An arginine stands out from a strand of the target, a MerR-like DNA binding protein from an unclassified Bradyrhizobium. Set among leucine and isoleucine side chains, it offers a binder both a positive tip to pair with and a long stem to lean against.

The target sequence is: MPTGIMAIPLETSNLLTLIQAAARLEPHLGRVNPINWLADTRRAKSYYRDLGVKPPVPVIHDRRLHYTEEEIERVIAELKAVKSGR

The starting minibinder, 93 residues long, is: SLPLTREEQLKALEILALFEVLVLRAAGLPPDSEEPPPASPAPAAAYRELSPEQRRLFRRYAEVWRASPEARRDPHRSRLVDAFVEADRAERA

Modelled complex:
Amino acid sequence: MPTGIMAIPLETSNLLTLIQAAARLEPHLGRVNPINWLADTRRAKSYYRDLGVKPPVPVIHDRRLHYTEEEIERVIAELKAVKSGR
Amino acid sequence: SLPLTREEQLKALEILALFEVLVLRAAGLPPDSEEPPPASPAPAAAYRELSPEQRRLFRRYAEVWRASPEARRDPHRSRLVDAFVEADRAERA
């Protein structure tokens, strides 16, 4: 029997809703609307090319779009790198 | 019908993006595929995964979108909206 350790379960998935993901991305997107970038016509408007960063790849959870923390952190890191290496 | 409020428009944009991912999944494609939305039967399968509330709101969005001048200027979105409308009609028939 393990003693002396109270294991708090780690969340098995750290999923952000689209609204939560948009809030995390907003400081890094300049003038680009984060909800539009996540949800809208990006293929038709080529937002990928305009920012030089692939938007986060969504997962479906509970009939809604979500994004893993890992995917959002990848996008933020790439956005910061583009700004620095320009 | 009545115009969508700002909050309803945001929800509808989320449902649009969700519907696209569901169509891609039903077609065996990854959620970041850039291939055009596939034709039947993938849109019908995607439609069935939406909740009744999502279907009601997106139906209103689709009516507004298809009547707008922007519908001719955004063929990608229009194809998704048309696929939803066709699936909605078939399911309710």

Every structure and effect described here comes from computational prediction, and none has been measured.

That arginine is the target's R64, and at the start it forms a salt bridge with E14 on the binder's first helix. One turn along, binder L18 lies against target I60, R63, R64 and L65, while P31, in a binder loop, rests on target V57 and P58. Each mutant alters the binder and is compared with the current lead, initially this starting design.

Might the L13F, E14Y, L22I, R77S mutant be expected to bind more poorly? Yes, far poorer binding is expected. Y14 reaches target L18 and L65 but has no charge to pair with R64. The binder also shifts, and its E20 loses a salt bridge to target R43. The lost charge pairs may matter, though the four mutations cannot be judged separately.

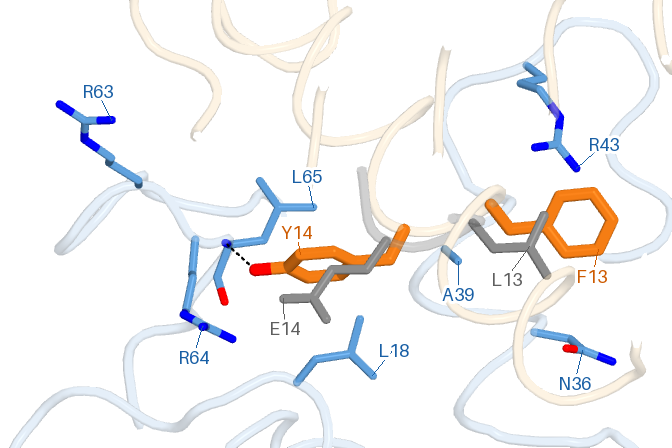
E14Y and L13F are shown near target L18, A39, R64 and L65, with old side chains gray, new ones orange and target residues blue. Each close-up shows one of several predicted models, with close polar atoms joined by dashes; the text counts only contacts that most of the models share.

Does the L13R, E20D, P31R, E49P mutant lose affinity? Yes, predicted affinity falls steeply, and the binder cannot be placed reliably. Two added arginines may be unwelcome on an already basic surface, and proline could disturb the binder's second helix.

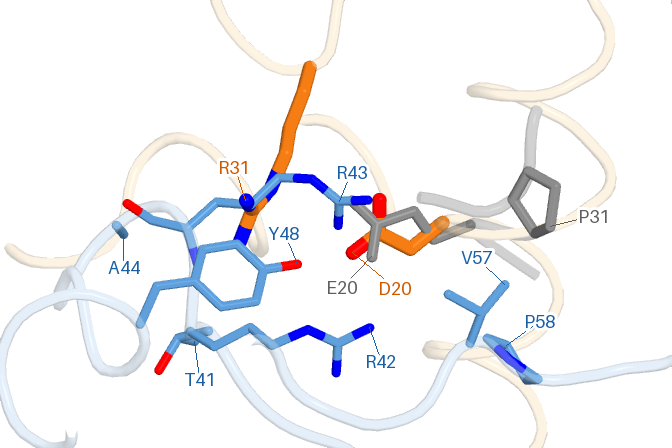
P31R and E20D are overlaid on the earlier pose near target R43, V57 and P58.

Had the binder carried A17D and D74Y, would it hold on more firmly? No, it is predicted to hold far less firmly. The small binder A17 sits against target A39, whereas D17 meets T41 and L65. Y74 only grazes target R43, so the likelier cost is pressing a carboxylate against a leucine with no compensating charge.

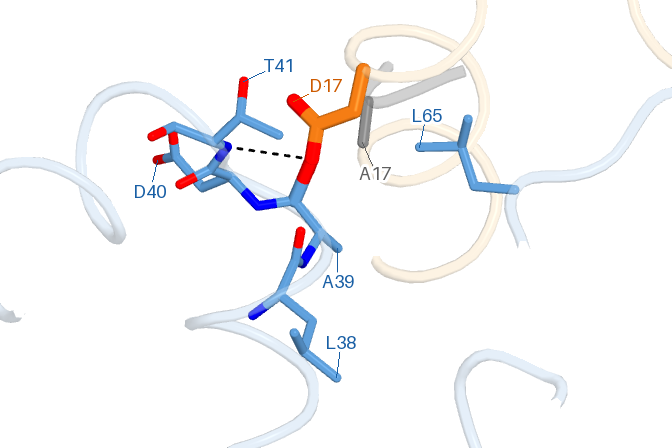
A17D is shown with target A39, T41 and L65.

What is the impact of L18H, E34D, H76Y and A83G on binding strength? Computed strength drops sharply, and no dependable bound arrangement emerges. Of the replaced binder residues, only L18 is well engaged, so a polar histidine in its largely hydrophobic seat is the natural suspect.

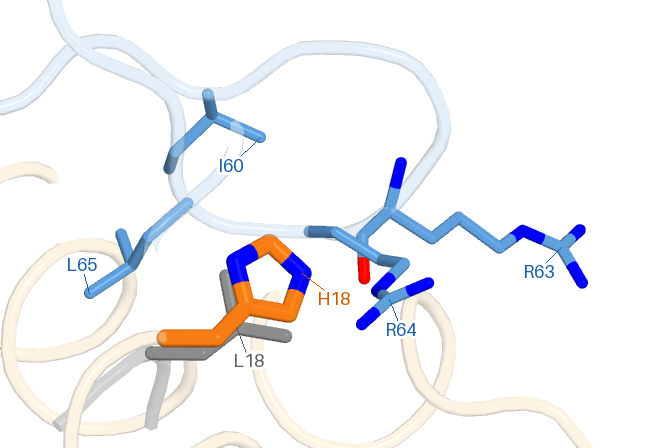
L18H is overlaid on the earlier pose among target I60, R63, R64 and L65.

How would binding shift if the binder took on L13V, L18M, P31W and H76E? It is predicted to strengthen, and this mutant becomes the current lead. Where P31 covers target V57 and P58, W31 spreads along the loop from K54 to P58 and reaches R43. A broad indole ring is well suited to lying against prolines. M18 keeps most of the leucine's contacts, V13 stays marginal, and E76, replacing a disengaged histidine, touches target R42 and pairs with K45. The tryptophan is an appealing explanation, but the gain belongs to the group.

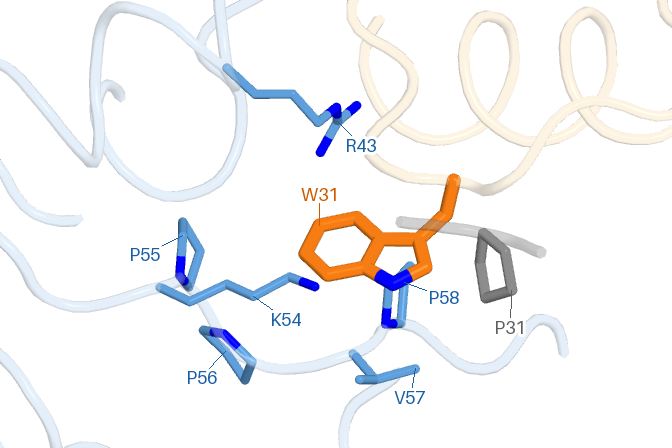
P31W is shown with target R43 and the stretch from K54 to P58.

Might adding L10M and M18K be expected to weaken binding? Yes, much weaker binding is expected, with no trustworthy placement of the binder. In the current lead, L10 touches target I19 and M18 lies against I60, R63 and R64. Lysine resembles methionine in length, but its positive charge probably sits badly beside those arginines.

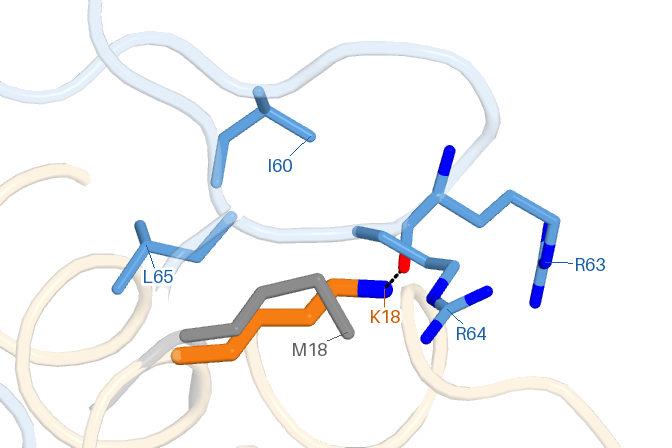
M18K is shown with target I60, R63, R64 and L65.

Does the E14Q, E20R, L22F, E49D mutant give up affinity? Yes, the predicted loss is large, and the complex is too uncertain to read. Glutamine cannot keep the salt bridge to target R64, and binder R20 would bring positive charge toward target R42 and R43. Either could contribute, as could the extra bulk against target I60.

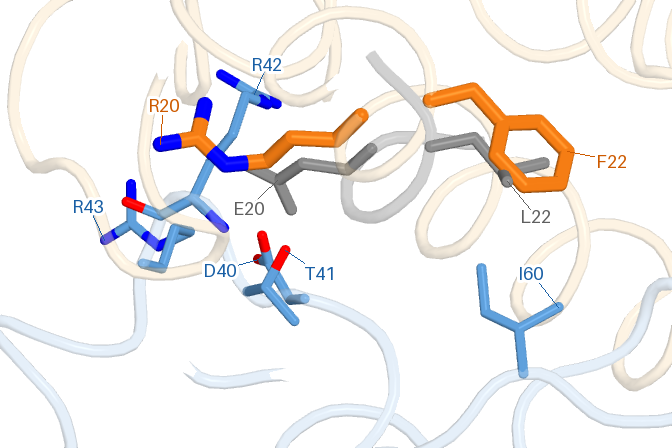
E20R and L22F are shown with target T41, R42, R43 and I60.

With L10N and E76Q, would the binder hold the target more firmly? Yes, a firmer hold is predicted, and both mutations pass into the current lead. N10 touches target I35 as well as I19, while Q76 gives up the salt bridge with target K45 and settles against R43. Binder V13 now meets target I35, and binder E14 gains packing and a backbone hydrogen bond at target L18. Closer seating of the first helix may outweigh the contacts lost at target K45 and K54.

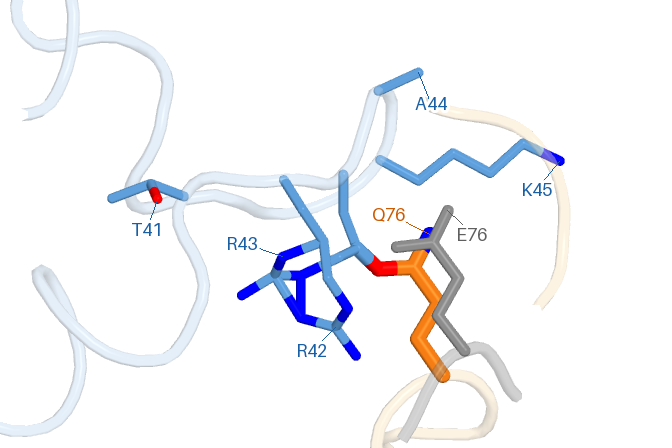
E76Q is shown with target R42, R43 and K45.

What do L50Q and Q76W do to binding strength? They lower it greatly in the prediction. Q50 gains a hydrogen bond to target R64, and W76 leans on target R42 instead of R43. Meanwhile, binder E14 loses its hydrogen bonds to the backbone of target L18 and I19, which may be worth more than the new contacts.

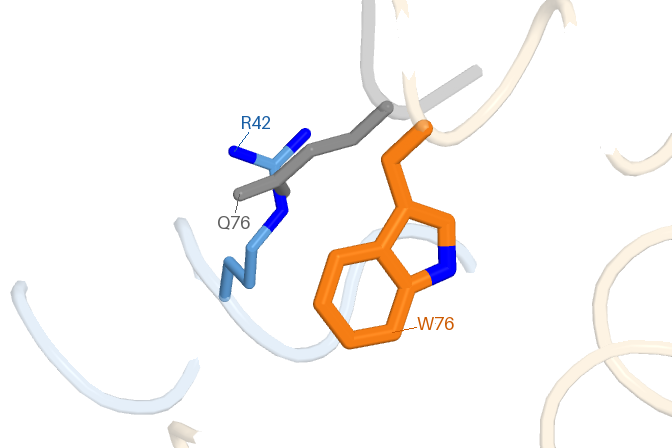
Q76W is shown by target R42, with the old binder overlaid on the new pose.

How would binding respond to L22F, E49Y, L50V and L80D? It is expected to weaken a great deal. Locally, the changes look helpful: F22 stays on target I60, Y49 engages I60 and R63, and D80 pairs with R42. Yet binder E14 trades its backbone partners, target L18 and I19, for L65, suggesting that the first helix sits less well.

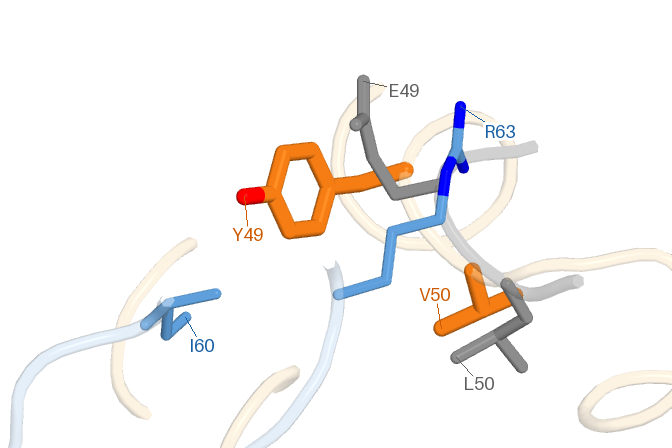
E49Y and L50V are shown with target I60 and R63.

Should we expect the E14K, R25L mutant to bind more poorly? Yes, far more poorly, and the prediction settles on no clear complex. Binder R25 only brushes target I60, whereas E14 accepts backbone hydrogen bonds and pairs with target R64. Lysine can do neither job, making the charge reversal the likelier cause.

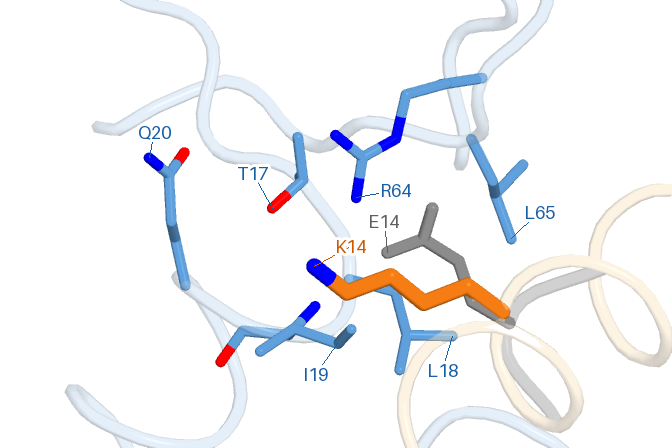
E14K is overlaid on the earlier pose near target L18, I19 and R64.

Does the N10L, M18N, S33A, Q76Y mutant lose affinity? Yes, predicted affinity declines. L10 keeps the same neighbours, and A33 and Y76 both form hydrogen bonds to target R42. The shorter N18 bonds to the backbone of target L65 but no longer covers I60 or R63, and binder E14 loses its salt bridge. New polar contacts seem a poor exchange for these losses.

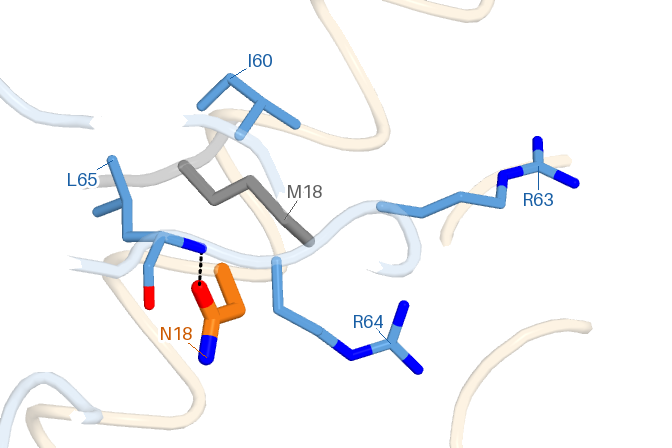
M18N is shown with target I60, R63, R64 and L65.

Had the binder carried R25W, W31V, E34W and L80W, would its hold be firmer? No, the modelled hold is much looser. Each new tryptophan finds some target surface, but V31 abandons the P55 to P58 stretch for a backbone hydrogen bond to target R42. Binder N10, V13 and E14 also lose contacts. Aromatic bulk scattered elsewhere apparently cannot make up the difference.

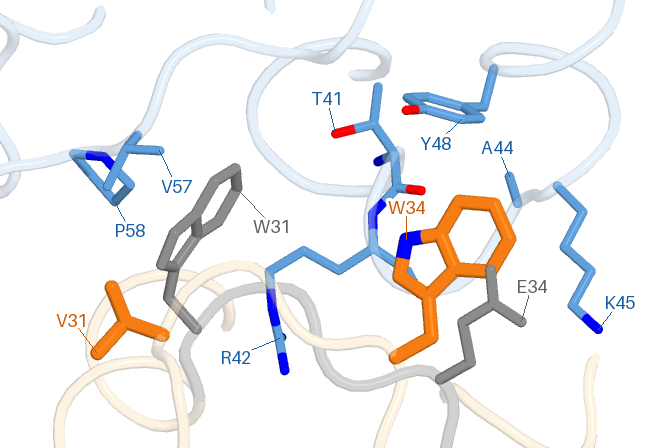
W31V and E34W are shown with target R42, K45, V57 and P58.

What effect do M18E, W31P, E34D and Q76F have on binding strength? Computed strength falls a long way, and the binder changes position. E18 retains only R64 among the methionine's target partners, P31 lies by target R42 and I60, and binder E14 loses its backbone bonds and salt bridge. Giving up two hydrophobic footholds together plausibly lets the binder slide.

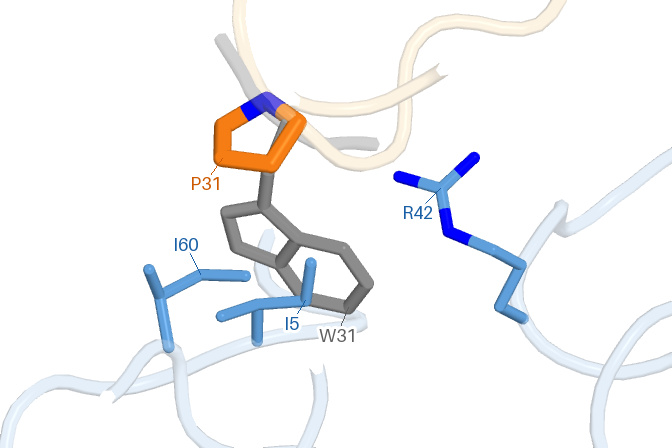
W31P is shown with target I5, R42 and I60, with the old binder overlaid on the new pose.

How would binding shift with E20D, E34S, D74E and Q76F? It is predicted to stay about the same, so the current lead stands. D20 and S34 give up salt bridges to target R42 and R49, respectively. E74 escapes a close approach to the like-charged target D40, and F76 rests on target T41 and R42. Either those salt bridges add little or the other changes offset their loss.

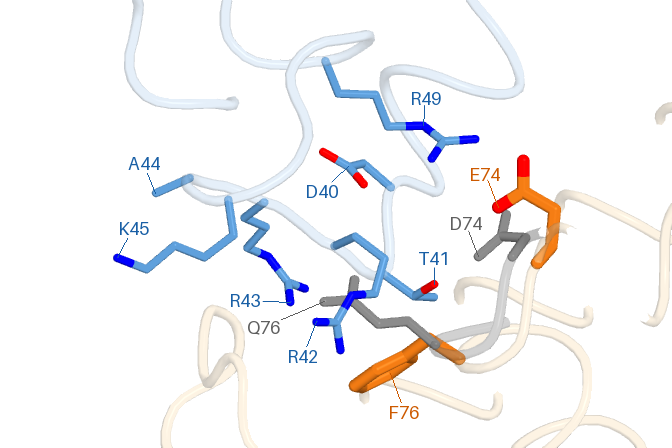
Q76F and D74E are shown with target D40, T41, R42 and R43.

Might the E14K, E20K, S33D, R77Y mutant bind less well? Yes, much poorer binding is expected, with no credible docked structure. In the current lead, E14, E20 and R77 pair with target R64, R42 and D40, respectively. These mutations reverse the first two charges and remove the third, probably spoiling the electrostatic match.

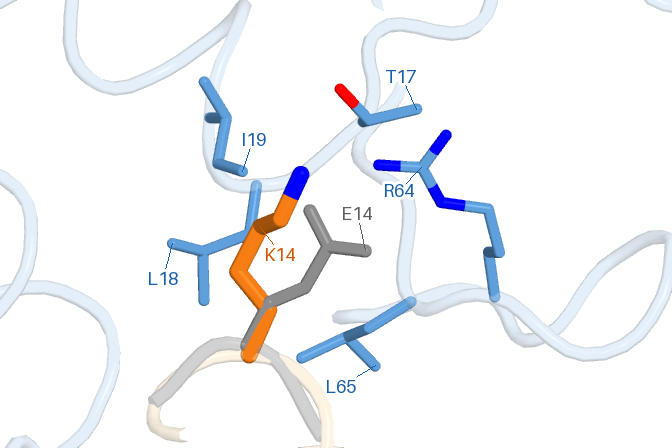
E14K is overlaid on the earlier pose beside target T17, L18, I19 and R64.

Do E14M, V21W, S33Q and E34I cost affinity? Yes, the predicted cost is heavy, and the binder's position is left unresolved. Methionine cannot reproduce the polar bonds of binder E14, and I34 cannot pair with target R49. Tryptophan may also be too large where binder V21 fits against target P58 and I60.

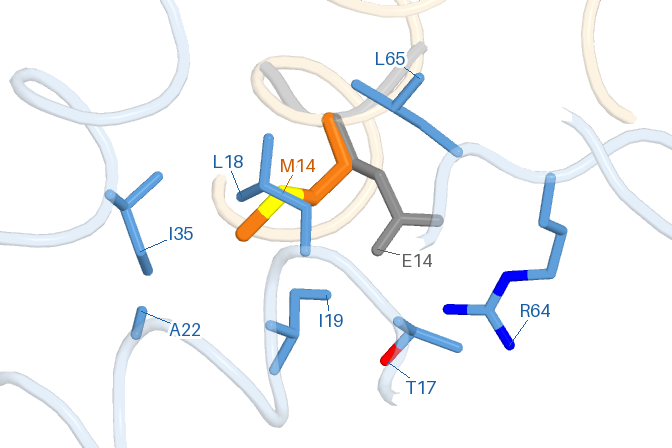
E14M is overlaid on the earlier pose near target L18, I19, I35 and R64.

Would E14D and R25H give the binder a firmer grip? No, a far weaker one is predicted. D14 still pairs with target R64 but lacks the backbone hydrogen bonds to L18 and I19. H25 touches target T3 and I5, while binder M18 comes away from target I60 and L65. Aspartate is one carbon shorter than glutamate, so reach seems to matter alongside charge, although R25H may share the blame.

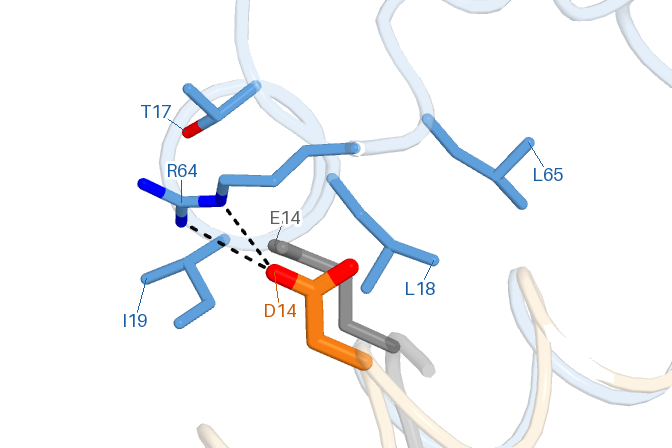
E14D is shown with target L18, I19, R64 and L65.

What happens to binding strength with A17P, R25K, S33P and E49Q? Predicted strength decreases greatly, leaving no reliable contacts to inspect. Three of the replaced residues merely skim the target, but binder A17 rests on target A39 from within the first helix. Proline lacks the backbone hydrogen that a helix needs and may distort it there.

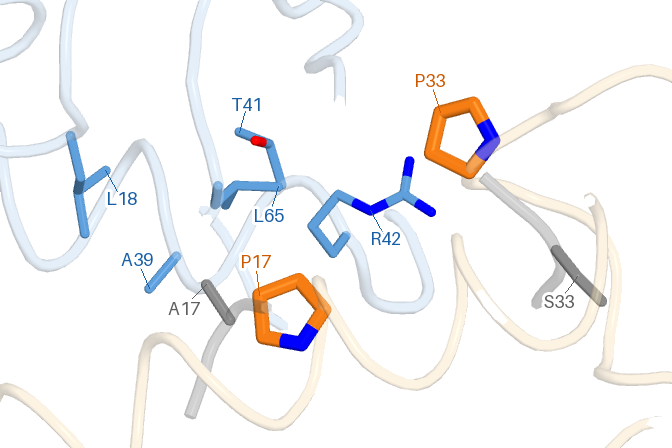
A17P and S33P are overlaid on the earlier pose near target A39, T41 and R42.

The best design overall is therefore the lead formed by adding L10N and E76Q. It differs from the start by L10N, L13V, L18M, P31W and H76Q, and it is predicted to bind better, with a confidently modelled interface.

Its sequence is: SLPLTREEQNKAVEILAMFEVLVLRAAGLPWDSEEPPPASPAPAAAYRELSPEQRRLFRRYAEVWRASPEARRDPQRSRLVDAFVEADRAERA

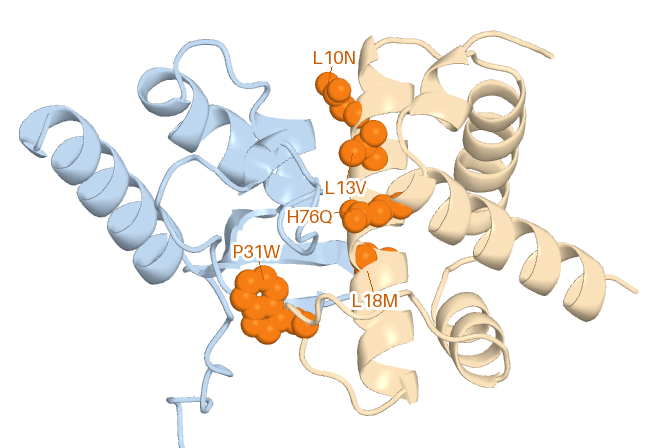
The final complex is shown with the target pale blue, the binder pale orange and side chains that differ from the start as orange spheres.

What does this target want from a binder? Because the mutations always come in groups, each preference is an inference. The predictions favor an intact first helix with glutamate at position 14, long enough to reach the backbone of target L18 and I19 while pairing with R64. They favor methionine or leucine at 18, a small residue at 17 against target A39, and modest aliphatic side chains at 21 and 22 against target I60. Tryptophan at 31 suits the target's proline-rich loop, while N10, V13 and Q76 accompany the best result.

Binder positions 20, 34, 74 and 76 appear to allow some variation. The predictions discourage replacing E14, placing polar or charged residues at 18, putting aspartate or proline at 17, and aiming positive charge at the target's arginines. Above all, they give little reward to new contacts at the rim when those of the first helix are lost.